# A nanobody against a CGNR zinc finger protein

A helix-borne tryptophan marks this site on the zinc finger CGNR domain-containing protein from Actinomycetes, with tyrosines and arginines around it. All structures here are computed, and each change in binding is a prediction model's judgment of the interface, not a measurement.

Target: MTEDMCFHSHVDRLTDAAVALVNALTPGHAGGHPFEAPSGMALADAIVEALRRPDYATRPSLQDARLIAVCAAQARTVFEALEAGDTETAVGTVNRMLVDSDVRPCLYPASGGGHGLYFRGPDGSFGRSWAAGIAAGLAMAVDGDLGGRLGVCSAPLCDRVYLDASRSAHRRFCSTRCQSRVNSAARRRRRAEFARRPG

Starting nanobody: EVQLVESGGGLVQPGGSLRLSCAASGFTISGYVMAWFRQAPGKEREFVAESFTSRFTNYGASVVGRFTMSRDDSKNTVYLQMNSLRAEDTAVYYCAAHKPDGPYPGYDYWGQGTLVTVSS

Numbering is sequential along each chain, not by an antibody scheme. Residues belong to the binder unless marked as the target's.

## CDR3 and the surface around target Trp130

Step 1 puts glutamate in place of both Tyr104 and Pro105, threonine in place of Gly106 and valine in place of Tyr109. The first two rest on target Trp130, and Tyr109 on target Ala57. If we introduce these mutations, we see far looser predicted binding. No reliable pose emerges, perhaps because two carboxylates are poor partners for an indole ring.

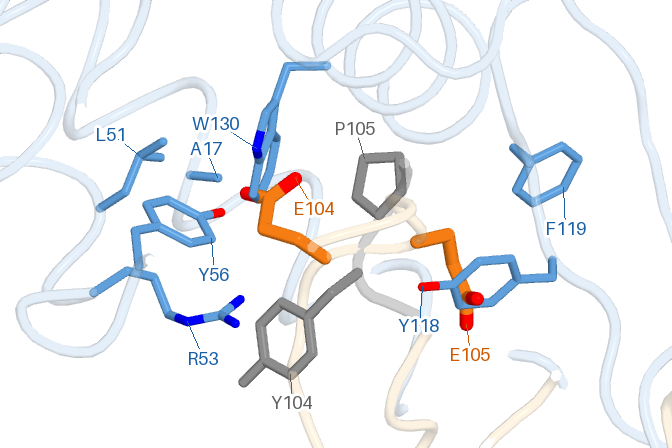
Glutamates at 104 and 105 overlaid on the earlier pose near target Trp130, with old side chains gray, new ones orange and target residues blue. The close-ups each come from a single predicted structure, whose polar contacts are dashed; the description keeps to bonds found in a majority of the models.

Step 2 tries arginine in place of Gly102, which grazes target His10, Arg13 and Tyr118, and lysine in place of Tyr104, which lies on target Trp130. The model suggests that this leaves affinity lower than before. Both new side chains sit near target Arg53, so repulsion between positive charges is a likely cause.

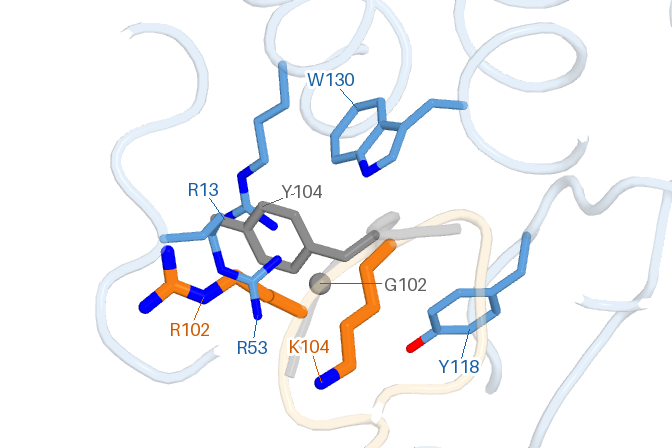
Lys104 and Arg102 with target Arg13, Arg53 and Trp130.

Step 3 brings aspartate in place of His98, tyrosine in place of Asp101, isoleucine in place of Gly102 and asparagine in place of Tyr107. His98 leans on target Tyr118, and Tyr107 shares a backbone hydrogen bond with target Gly124. After these mutations, the binder is expected to bind far more loosely. Its placement is uncertain, so contacts cannot identify the cause.

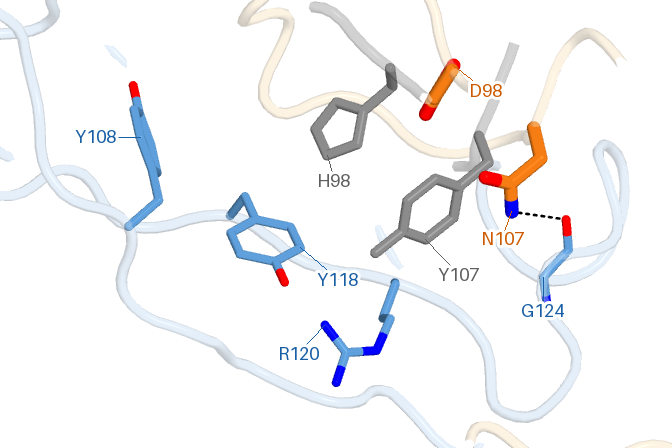
Asn107 and Asp98 with target Tyr118 and Gly124.

Step 4 has arginine in place of Glu50, glycine in place of Pro103, glutamate in place of Tyr104 and isoleucine in place of Gly106. Glu50, in CDR2, hydrogen-bonds to target Tyr108 and forms a salt bridge with target Arg120. Pro103 meets target His10, Arg13 and Leu14. Predicted affinity goes down sharply, with no dependable pose. Reversing the charge opposite target Arg120 may contribute.

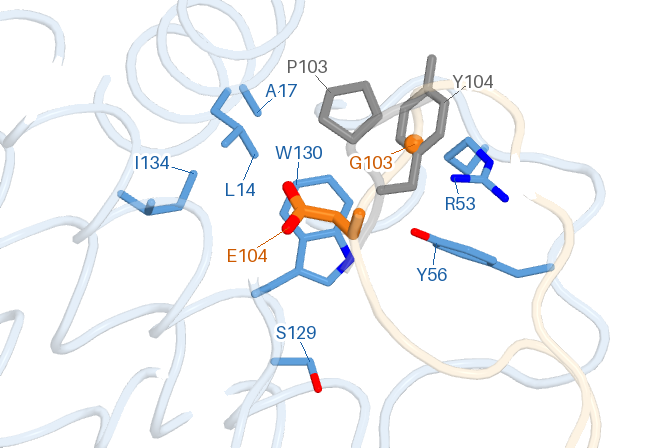
Glu104 and Gly103 overlaid on the earlier pose near target Leu14 and Trp130.

Step 5 sets proline in place of His98, the neighbor of target Tyr118, and glutamine in place of Asp101, which brushes target Arg13. This variant will presumably show much weaker modelled binding than the running best. The complex is poorly defined; proline restricts the backbone and might distort the base of CDR3.

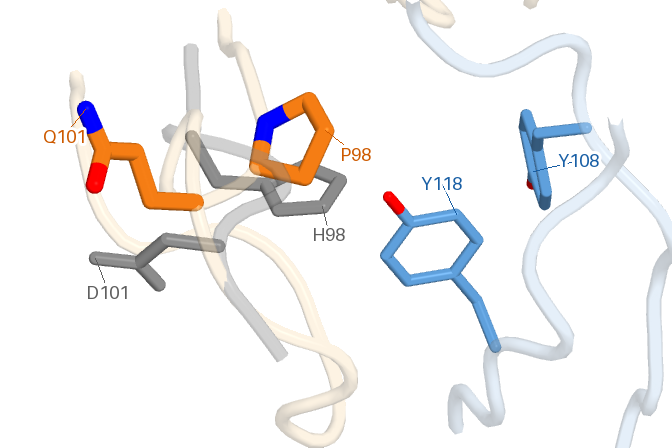
Gln101 and Pro98 with target Tyr108 and Tyr118.

## CDR2 and the target strands

Step 6 introduces asparagine in place of Glu50, tryptophan in place of Phe56 and phenylalanine in place of both Tyr104 and Tyr107. Phe56 has no stable partner, while the others meet target Arg120, Trp130 and Gly124, respectively. If we make these mutations, we see much looser computed binding. The model cannot settle on a pose, possibly because neutral asparagine cannot keep the salt bridge.

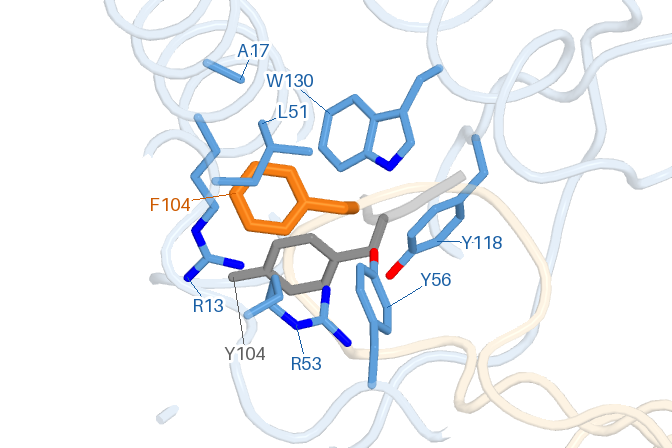
Phe104 with target Arg53, Tyr56 and Trp130.

Step 7 uses isoleucine in place of Glu50, glutamine in place of Phe56, tryptophan in place of Pro105 and serine in place of Tyr107. Glu50 holds target Tyr108 and Arg120, and Pro105 fits against target Ser129 and Trp130. The model suggests that affinity ends up far lower. Without a trustworthy pose, the lost charge and the added bulk at 105 both remain suspects.

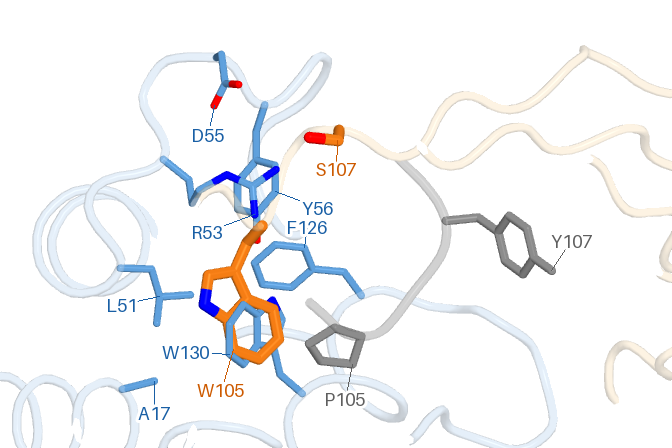
Trp105 and Ser107 overlaid on the earlier pose near target Tyr56 and Trp130.

Step 8 puts methionine in place of Phe52, which covers target Tyr108 and Pro109, and valine in place of the unengaged Phe56. After these mutations, the binder is predicted to bind about as before. Met52 keeps only target Tyr108, which His98 now also meets, while Pro103 leaves target His10. A flexible hydrophobic chain seems adequate at 52. The starting design remains the running best.

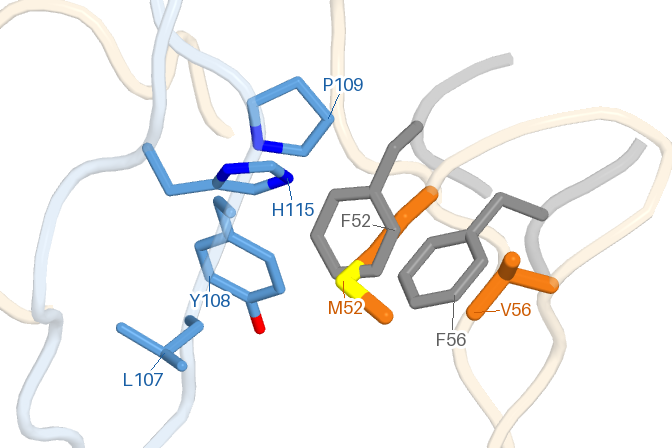
Met52 and Val56 with target Tyr108 and Pro109.

## CDR3 between the target strands and helices

Step 9 tries threonine in place of the lightly engaged Gly102 and methionine in place of Tyr107, whose backbone bonds to target Gly124. Predicted affinity goes up, and both mutations carry forward. That bond disappears and neither new residue touches much, but Gly106 gains a backbone hydrogen bond with target Phe119, and Pro105 reaches target Gly133. The benefit probably comes from how the loop settles.

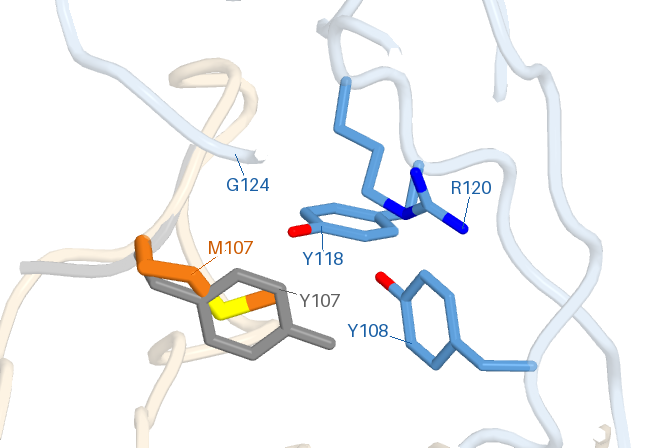
Met107 with target Tyr118, Arg120 and Gly124.

Step 10 brings phenylalanine in place of Pro100, which contacts target Tyr108 and bonds to it through the backbone, and histidine in place of Met107, which skims target Tyr118, Arg120 and Gly124. The variant is expected to show weaker binding than the running best. Phe100 spreads over target Tyr108, Pro109 and Ala110, but the hydrogen bond at 100 goes, as do both contacts gained in step 9. Extra packing apparently cannot repay the disturbance to the loop.

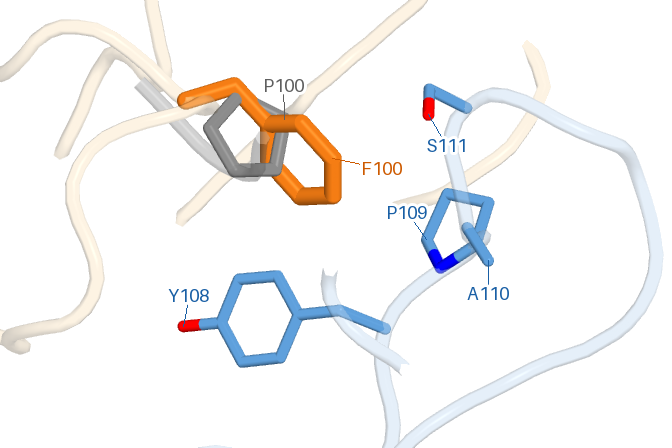
Phe100 with target Tyr108, Pro109 and Ala110.

Step 11 has serine in place of Thr102, which grazes target His10 and Arg53, and isoleucine in place of Tyr104, now against target Arg53 and Trp130. If we introduce the pair, we see roughly steady predicted binding, and neither is kept. Ile104 retains both partners, suggesting that nonpolar bulk suffices in this pose.

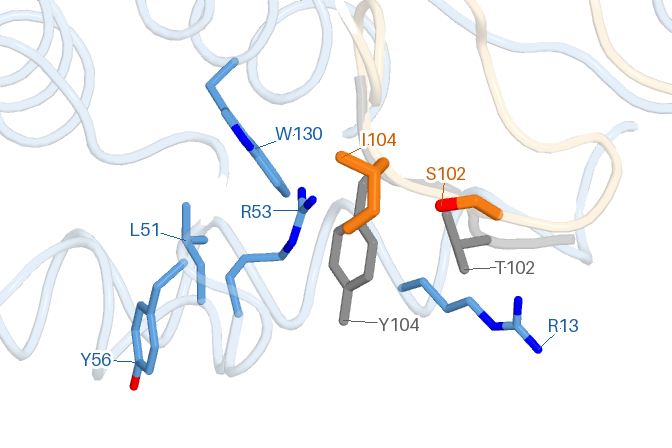
Ile104 and Ser102 with target Arg53 and Trp130.

Step 12 sets lysine in place of Phe52, phenylalanine in place of Thr53, valine in place of Pro105 and tyrosine in place of Asp108. The first two border target Pro109, Pro105 meets target Trp130, and Asp108 forms a salt bridge with target Arg53. The model suggests that this leaves affinity much lower. No convincing pose remains, and the mutations' effects cannot be separated.

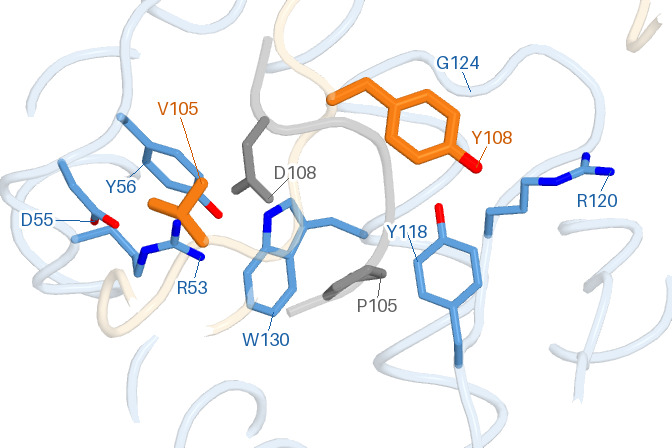
Val105 and Tyr108 overlaid on the earlier pose near target Arg53 and Trp130.

Step 13 puts alanine in place of Pro105, which lies along target Ser129, Trp130 and Gly133, and glutamine in place of Asp108, the partner of target Arg53. After these mutations, the modelled binder likely binds tighter, and it becomes the running best. The pose shifts: Ala105 keeps target Trp130, Asp101 takes over the salt bridge, and Tyr104 moves onto target Tyr118, Arg120 and Ser129. Removing the proline ring may let the loop reseat, though neither mutation is tested alone.

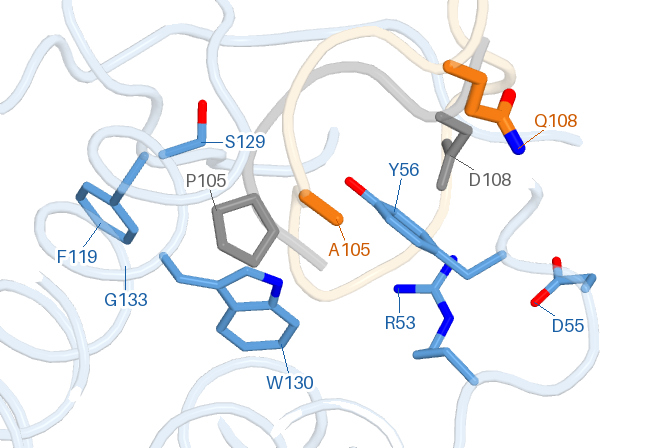
Ala105 and Gln108 with target Arg53 and Trp130.

## The three loops across the site

Step 14 introduces leucine in place of Glu50, arginine in place of Ser54, methionine in place of Phe56 and phenylalanine in place of Tyr104. Glu50 and Tyr104 both meet target Arg120, Ser54 is free, and Phe56 now touches target Pro109 and His115. Predicted affinity falls steeply, leaving no reliable pose. Losing the Glu50 salt bridge is again a plausible contributor.

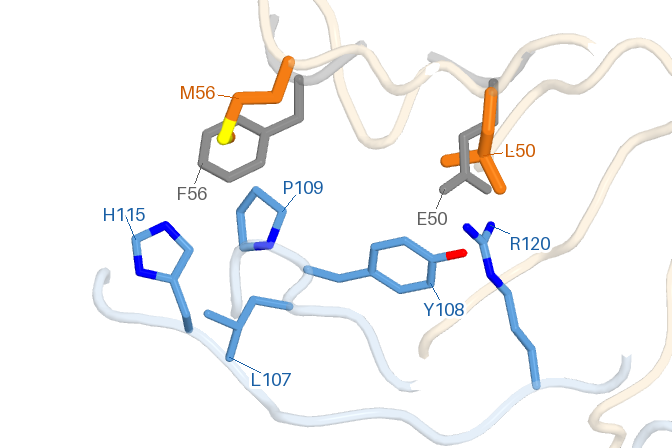
Met56 and Leu50 overlaid on the earlier pose near target Tyr108, Pro109 and Arg120.

Step 15 tries proline in place of Val33, a CDR1 residue against target Tyr108, and lysine in place of Tyr104, beside target Tyr118. The variant will presumably show far weaker computed binding than the running best. In a shifted pose, Pro33 keeps its partner, while Lys104 lands on target His10 and Leu14, close to target Arg13. As in step 2, like charges probably hurt.

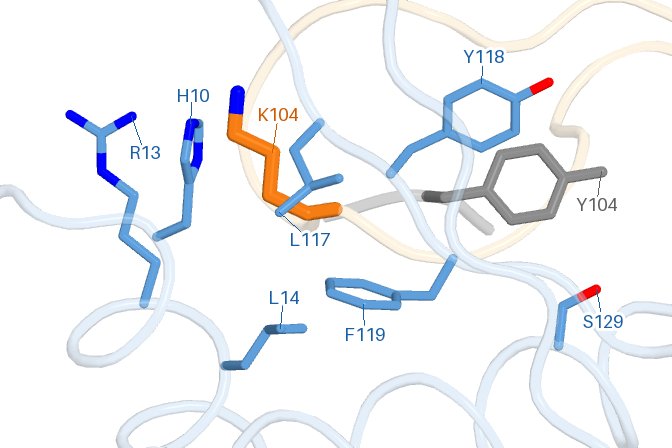
Lys104 with target His10, Arg13 and Leu14.

Step 16 uses glutamate in place of Tyr104, which meets target Tyr118, Arg120 and Ser129, and threonine in place of Ala105, on target Trp130. If we introduce both, we see far looser predicted binding. Both new residues touch target Trp130, but the binder shifts, losing the Asp101 salt bridge and contacts with target His10 and Leu14. Negative charge appears no more welcome at 104 than positive.

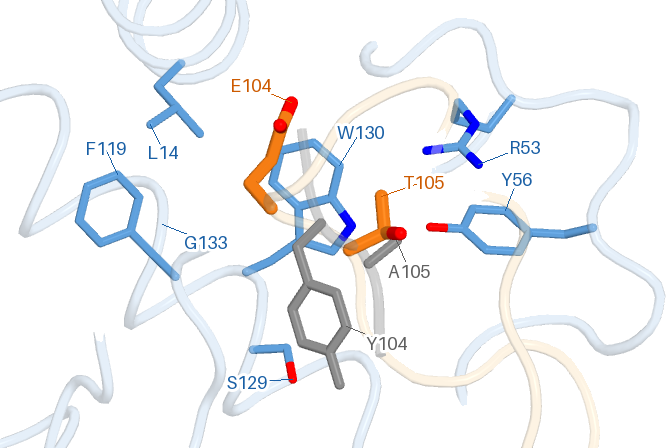
Glu104 and Thr105 with target Leu14, Arg53 and Trp130.

Step 17 brings arginine in place of Ser30, glutamine in place of His98, serine in place of Asp101 and phenylalanine in place of Pro103. Ser30 is free, His98 brushes target Tyr108, Asp101 pairs with target Arg53, and Pro103 rests on target Leu14 and Trp130. The model suggests that affinity is higher than before, and all four are kept. The pose shifts, seating Phe103 among target Phe7, Tyr108, Tyr118, Phe119 and Arg120. Ser101 hydrogen-bonds to the backbone of target Asp4, and Gln98 to target Arg120. Aromatic packing and new hydrogen bonds together plausibly outweigh the lost salt bridge.

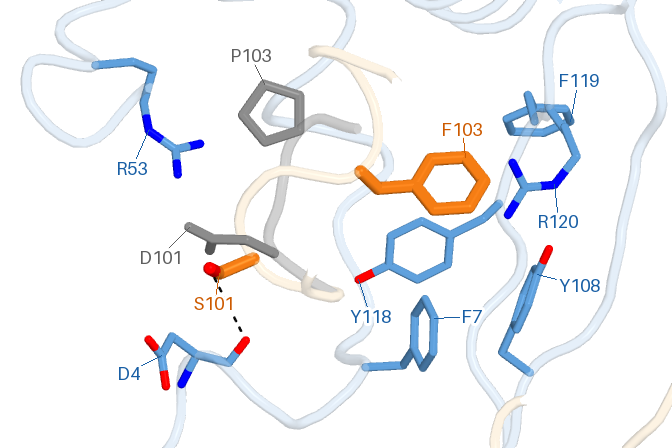
Phe103 and Ser101 with target Asp4, Phe7 and Tyr118, the old binder overlaid on the new pose.

## The whole interface

The best design combines steps 9, 13 and 17, and its predicted binding is far stronger than the starting design's, with a confidently modelled interface.

Best design: EVQLVESGGGLVQPGGSLRLSCAASGFTIRGYVMAWFRQAPGKEREFVAESFTSRFTNYGASVVGRFTMSRDDSKNTVYLQMNSLRAEDTAVYYCAAQKPSTFYAGMQYWGQGTLVTVSS

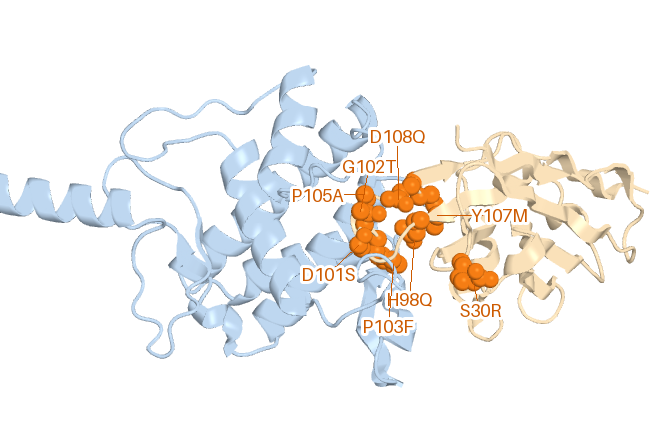
The whole complex, target pale blue and binder pale orange, with side chains that differ from the start as orange spheres.

The predictions favor uncharged, bulky residues at the tip of CDR3: Phe103 within the target's aromatic cluster, and Tyr104 against target Leu14, Phe119 and Trp130, hydrogen-bonded to target His10. Around them they favor small residues at 101, 102 and 105, glutamine at 98, and backbone bonds from Ser101 to target Asp4 and from Met107 to target Gly124. These mutations arrive in groups, so their individual shares are unknown.

In CDR2, the predictions favor glutamate at 50, facing target Tyr108 and Arg120, and hydrophobic side chains at 52 and 56 near target Pro109. The unmutated framework adds support, with Phe37, Arg45 and Trp110 on the target loop at Asp123 and Gly124, and Glu44 paired with target Arg128.

They argue against replacing Glu50 or placing either charge at 104, since every variant doing so fares worse, although always alongside other mutations. Positive side chains close to target Arg13 or Arg53 also look best avoided.